Reshaping a minibinder against a staphylococcal ThiJ/PfpI protein

The starting design is an 83-residue minibinder that lays its first helix against a ThiJ/PfpI family protein from Staphylococcaceae and pairs its first strand with one of the target's own. All structures and binding effects described here are computed, and none has been measured.

Target sequence: MTKIMIVNTSIDYFGNSEAPTGLWLSELVHFYDEFKNTNVKIDIFNITGGQTPIDPVSLNLLMLDKMTKMYYRNERFMDLLHYCQPIDQAQPENYDTIYFTGGHGVMYDFPENKYIQNAVNIIYNKGGIVSAVCHGIAALLNVIDTNGNYFLQNKKSLGFQILKKFWQDETV

Starting design: MSPALKILAAMILAAADAVDDDDDDDGDEKSVIVAFITPNHVLFLEVTFEGGGVKSIKPLESNSDNKDDAEDLLEELRRILSR

Folding the sequences together gives this model.
Amino acid sequence: MTKIMIVNTSIDYFGNSEAPTGLWLSELVHFYDEFKNTNVKIDIFNITGGQTPIDPVSLNLLMLDKMTKMYYRNERFMDLLHYCQPIDQAQPENYDTIYFTGGHGVMYDFPENKYIQNAVNIIYNKGGIVSAVCHGIAALLNVIDTNGNYFLQNKKSLGFQILKKFWQDETV
Amino acid sequence: MSPALKILAAMILAAADAVDDDDDDDGDEKSVIVAFITPNHVLFLEVTFEGGGVKSIKPLESNSDNKDDAEDLLEELRRILSR
């Protein structure tokens, strides 16, 4: 039985600005729905626990697709985001896959998180999948493997270039 | 379909909805980056979308030791997502 842990940012605003950020809701919903009615189990975490901030642009009801609207109105699903478990309470040995979602907020709470780094090593070393989309790649940049090398090794500069490009393409 | 392939496909489909939703952009290409790393594969993929569908999947970096396996995975992925 495949078990997936999803890790979302807990950051709700860019730095000291009033510009909101957070999870892009449809990004999570479409991933989660793909495993509906399967033997795959998904547990959702954020960094600090409690409410998962959702980017308000991602809640534009005029542009929100039908599936995401359905999940947004589903109280049981939304409770997974509102009462989310923190990453420091995860037991990564129980999962076969770790998936890091995006949003600019991750740049503030992913790169230096030691529980993320521990989870990546545990899952990778057991033959699991380490995955990220967009800014979520920030979770991998500072991971040191059990041999003392950067997890990305010679690909760390590519990962950094990708994040730098994506950050510069969005105006603050 | 292998579990790894299904997870990668799910990531790409989810990313399609995260791109800009401006109405003027319905015909425009949008792209996202996906990292997918196992002991057998180290993939950084640029996925391009057009009209709400996957247009292309381009590896930004591939491991030479796994070149044939990575290309087989990418070909299968393109088939699944092009429906």

The binder's helix rests on a largely hydrophobic surface that includes target Ile4, Phe31 and Phe35. Along the strand, binder Ile33, Ala35 and Ile37 form backbone hydrogen bonds with target Cys134, Ala132 and Val130, respectively, while a second strand lies against target Lys155 and Leu158. Every edit below is made in the binder, and each candidate is compared with the working design, the best one so far.

The first candidate combines p.Ala10Arg and p.Phe44Trp, which together are predicted to hurt binding. In the helix, Arg10 gains a salt bridge and a backbone hydrogen bond with target Glu34 but loses alanine's contact with target Phe31. On the second strand, Trp44 hydrogen-bonds to the backbone of target Lys155 and leaves Leu158 for Ile137 and Gly159. Binder Ile7 also slips off target Ile4 and Phe31. The added bulk may unsettle the fit, though neither edit can be blamed individually, and both are dropped.

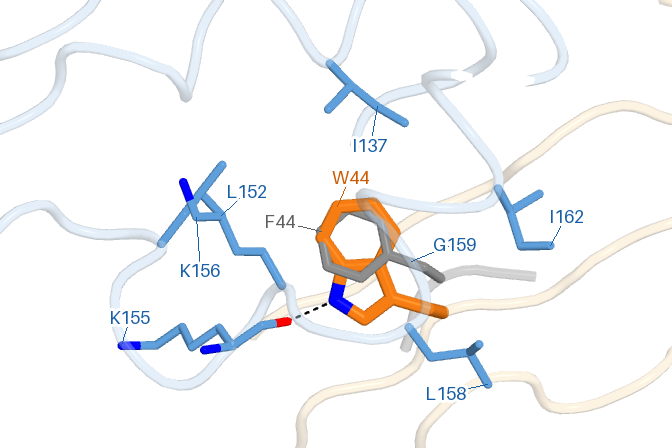
The p.Phe44Trp edit near target Ile137, Lys155, Leu158 and Gly159, with the old side chain in gray, the new one in orange and target residues in blue. Dashes in these pictures mark polar contacts in a single prediction; the text counts only contacts that most of the models share.

With p.Ala4Val, predicted binding holds steady. This helix position only grazes target Ile129 with either side chain, so the extra carbons seem to have little to grip. Ala4 stays.

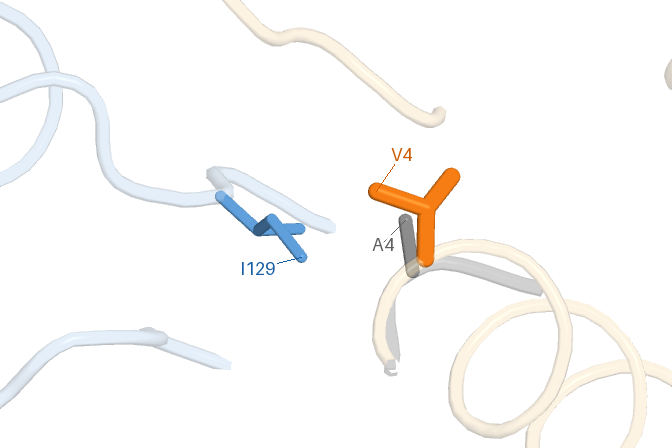
The p.Ala4Val edit beside target Ile129.

For p.Asp21Ala, computed affinity is about level with the working design. The loop aspartate brushes target Met63, and alanine just as lightly brushes target Trp24. The charge appears to matter little here, and the edit is left behind.

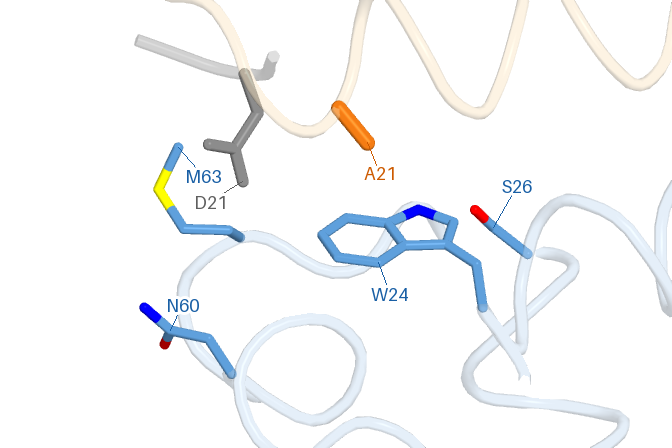
The p.Asp21Ala edit with target Trp24, Ser26, Asn60 and Met63.

Next come p.Ala18Lys and p.Pro39Lys, a pair predicted to help binding. Lys18 in the helix touches target Trp24, as alanine did. In the loop after the first strand, Lys39 keeps proline's contact with target Tyr124, trades Gly127 for Asn125, and hydrogen-bonds to the Asn125 backbone. That bond is a plausible source of the gain, but the edits are not tested separately. Both enter the working design.

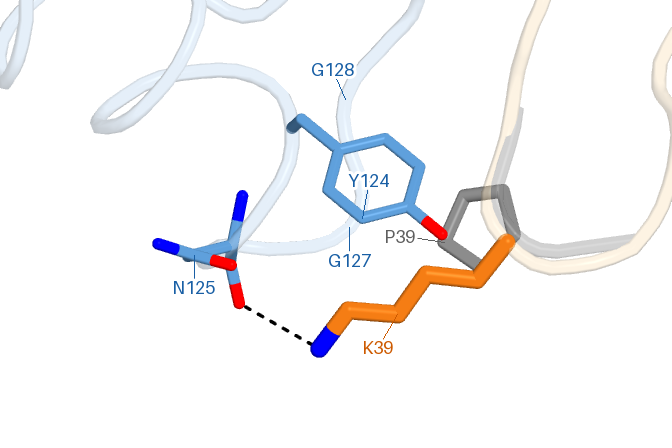
The p.Pro39Lys edit with target Tyr124, Asn125, Gly127 and Gly128.

The takeaway for p.Pro3Leu is that modelled binding improves. Proline, at the start of the helix, has no lasting contact with the target, whereas leucine reaches target Thr2 and Ile129. Binder Ile7 now meets Ile129 too, and binder Val34 meets target Val133. The longer nonpolar side chain probably extends the hydrophobic interface, and Leu3 is carried forward.

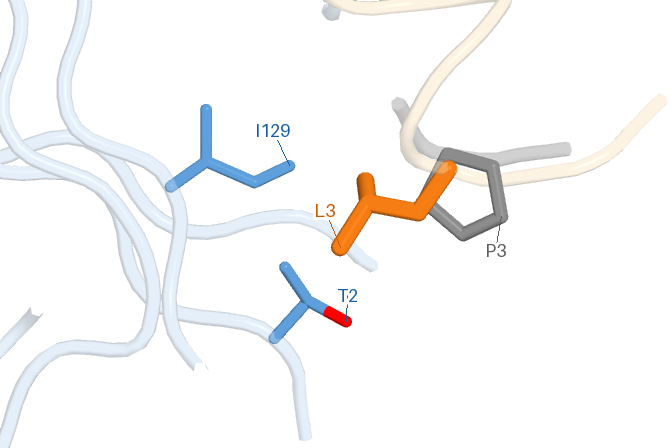
The p.Pro3Leu edit with target Thr2 and Ile129.

With p.Met11Gln, expected affinity rises above that of the working design. Methionine lies against target Phe31, Tyr99 and Ser131. Glutamine keeps the aromatic contacts and adds hydrogen bonds to Ser131 and the backbone of target Ala132. Similar in length to methionine, it seems to fill the same space while satisfying polar groups within it. Gln11 joins the working design.

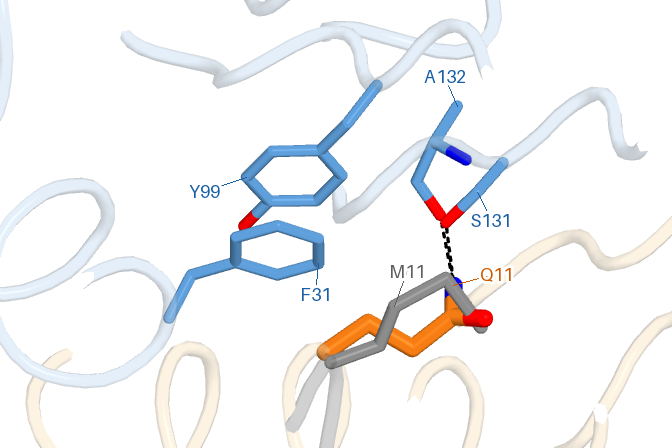
The p.Met11Gln edit among target Phe31, Tyr99, Ser131 and Ala132.

The next candidate carries p.Ile7Arg, which is predicted to hurt binding badly. Isoleucine sits among target Ile4, Phe35, Thr97 and Ile129. Arginine forms a salt bridge with target Asp96 and a hydrogen bond to Thr97, but lets go of Ile129. Its neighbors suffer too: binder Leu3 loses Ile129, and binder Gln11 loses both Phe31 and its bond to Ser131. A long, charged side chain in this greasy patch likely disturbs the helix's seating, and the edit is rejected.

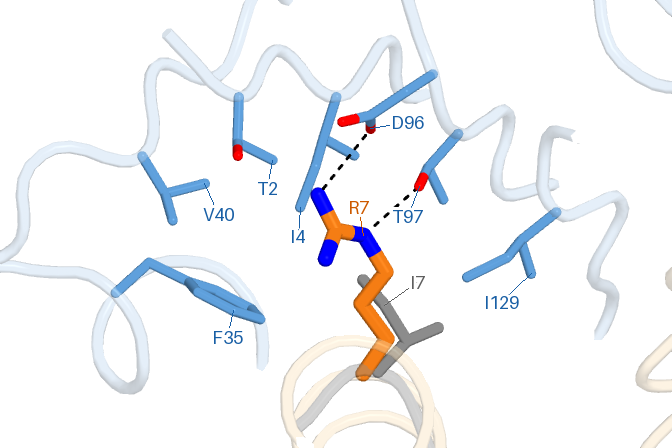
The p.Ile7Arg edit with target Ile4, Phe35, Asp96, Thr97 and Ile129.

At the same position, p.Ile7Thr leaves predicted binding about where it was. Threonine gives up target Ile4, Phe35 and Thr97, keeps Ile129 and picks up Phe31, while binder Lys6 gains a salt bridge with target Glu34. The site apparently tolerates some polarity in a compact, uncharged side chain branched like isoleucine. Ile7 remains.

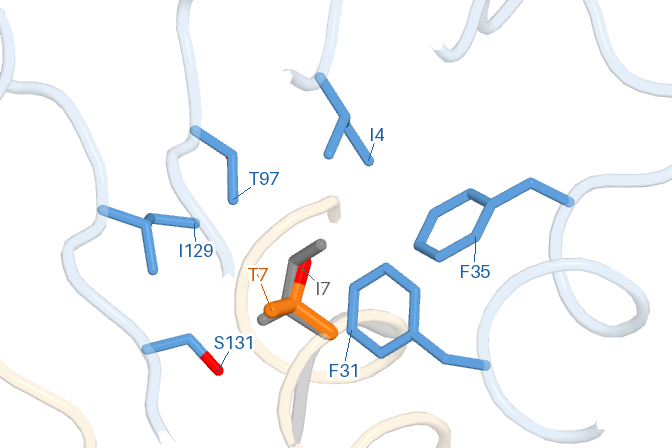
The p.Ile7Thr edit with target Ile4, Phe31, Phe35, Thr97 and Ile129.

Together, p.Ile33Val and p.Ile37Glu send computed affinity far below the working design. Both strand positions keep their backbone hydrogen bonds, and Val33 still touches target Ile137 and Ile162. Glu37 holds on to target Phe151 but loses isoleucine's contact with Tyr124. A carboxylate in these aromatic surroundings is the likelier culprit, although this candidate cannot separate the edits. Neither is kept.

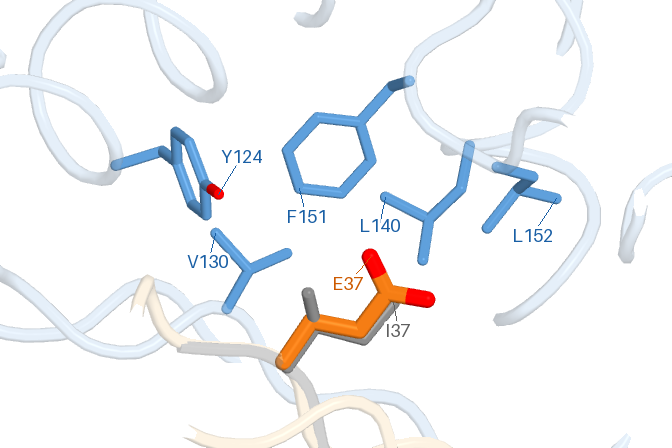
The p.Ile37Glu edit with target Tyr124, Val130, Leu140, Phe151 and Leu152.

Another strand edit, p.Val34Arg, is predicted to weaken binding greatly. Arginine touches target Val133 just as valine does, so the contacts do not explain the drop. One possibility is that a bulky charge fits poorly in the middle of the paired strand, where valine is naturally at home. Val34 stays.

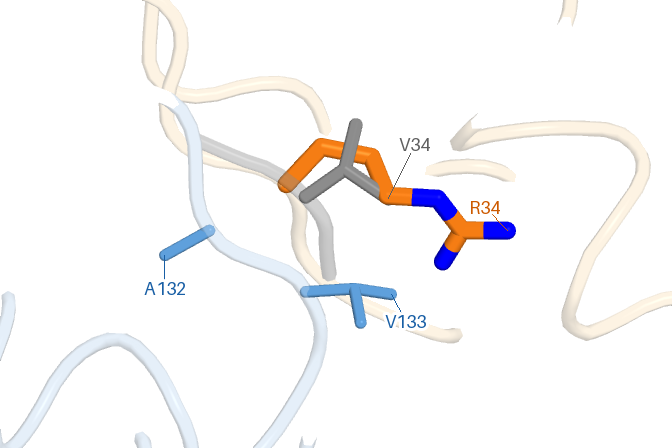
The p.Val34Arg edit beside target Ala132 and Val133.

Back on the helix, modelled binding holds steady with p.Leu13Lys. Leucine rests against target Glu34, and lysine does the same while adding a salt bridge. Such pairs often gain little when water competes for both charges, which may be the case here. The edit is not adopted.

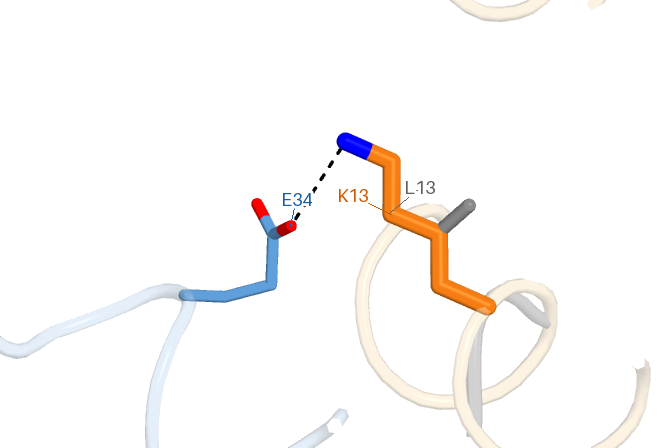
The p.Leu13Lys edit beside target Glu34.

For p.Lys6Arg, expected affinity shows no real departure from the working design. Arginine preserves this helix position's contact with target Phe35 and adds a salt bridge to Glu34. Again, pairing with that glutamate brings no evident benefit, and Lys6 remains.

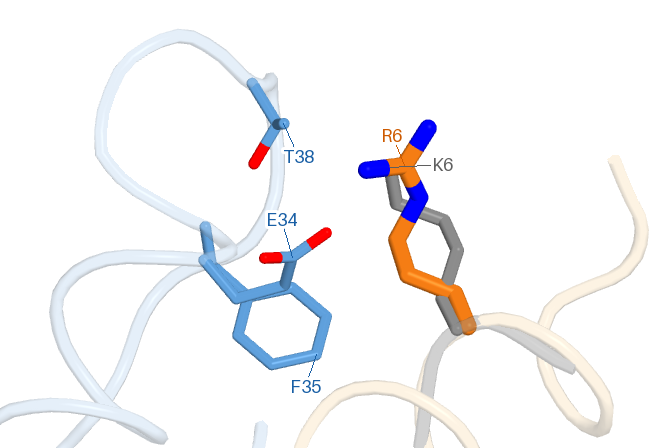
The p.Lys6Arg edit with target Glu34, Phe35 and Thr38.

The p.Leu13Gln edit is predicted neither to help nor to hurt binding. Glutamine only skims target His30 and Glu34, loosening the contact leucine has with the latter. With leucine, lysine and glutamine faring alike, position 13 seems to carry little load. Leu13 stays.

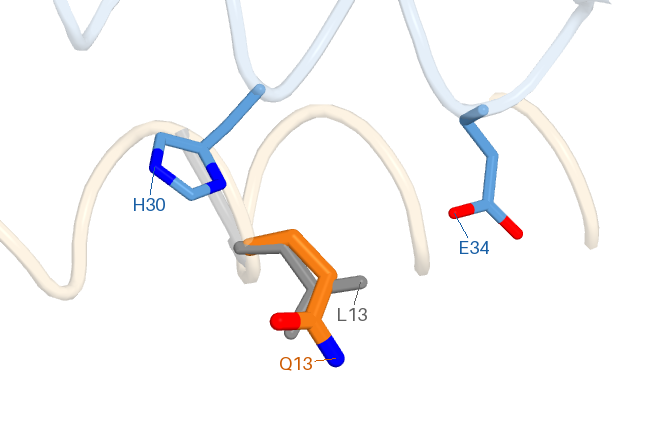
The p.Leu13Gln edit with target His30 and Glu34.

When p.Lys6Arg is combined with p.Ile37Glu, predicted binding deteriorates. Arg6 again forms its salt bridge with target Glu34, and Glu37 again loses target Tyr124. Since the arginine alone is neutral, the glutamate probably causes the decline by replacing a hydrophobic contact with a charge. The fall is smaller than with the earlier Val33 pairing, so that valine may have had its own cost. Both edits are discarded.

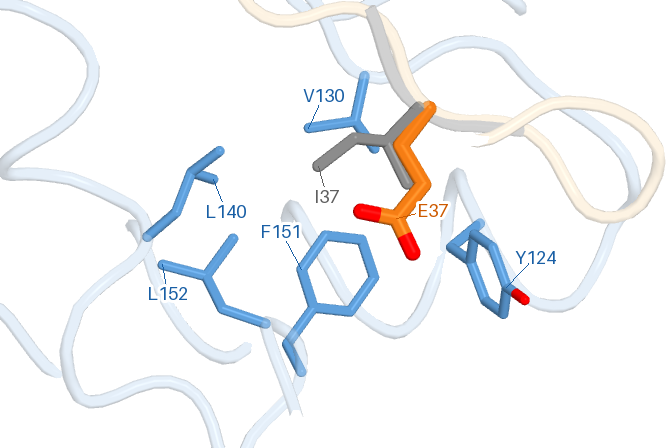
The p.Ile37Glu edit with target Tyr124, Val130, Phe151 and their neighbors.

With p.Asp21Gln and p.Ser31Lys, the forecast is for essentially unchanged binding. Neither the loop position nor the strand position engages the target consistently, before or after, which likely explains the indifference. The working design stands.

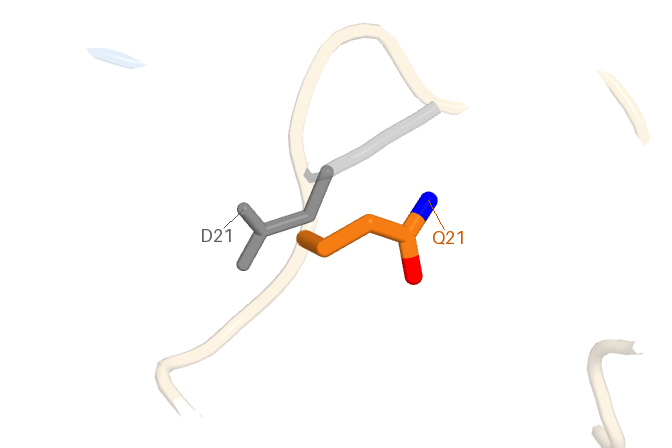
The p.Asp21Gln edit, with no target residue close enough to be drawn.

The best design overall carries p.Pro3Leu, p.Met11Gln, p.Ala18Lys and p.Pro39Lys. It is predicted to bind far better than the start, with a confidently modelled interface in which binder Lys18 now lies against target Glu27 and Cys134.

Final design: MSLALKILAAQILAAADKVDDDDDDDGDEKSVIVAFITKNHVLFLEVTFEGGGVKSIKPLESNSDNKDDAEDLLEELRRILSR

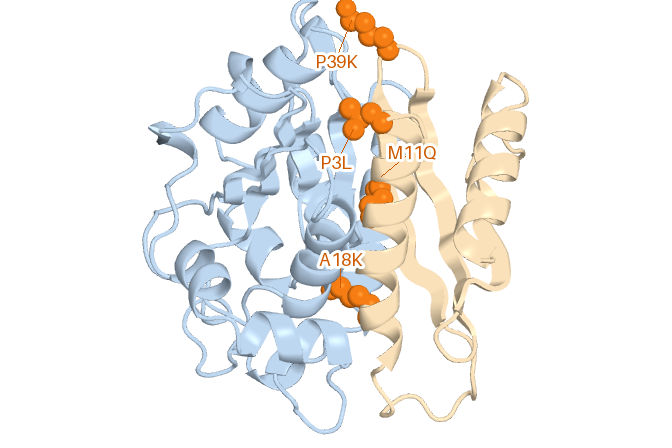
The whole final complex, with the target in pale blue, the binder in pale orange and the side chains that differ from the start as orange spheres.

For this target, the predictions favor a closely fitted helix beside a backbone-paired, hydrophobic strand. On the binder's helix, they favor leucine at position 3 to reach target Ile129, a compact uncharged residue at 7, and glutamine at 11 to bond with target Ser131 and Ala132. On the strand, they favor keeping Ile33, Val34 and Ile37, with the last against target Tyr124 and Phe151. Lysines at 18 and 39 are supported as a pair.

The predictions argue against arginine at binder positions 7 or 34, glutamate at 37, and the combination of Arg10 with Trp44. Positions 4, 6, 13, 21 and 31 tolerate the edits tried without a predicted gain, and extra salt bridges to target Glu34 offer no computed advantage.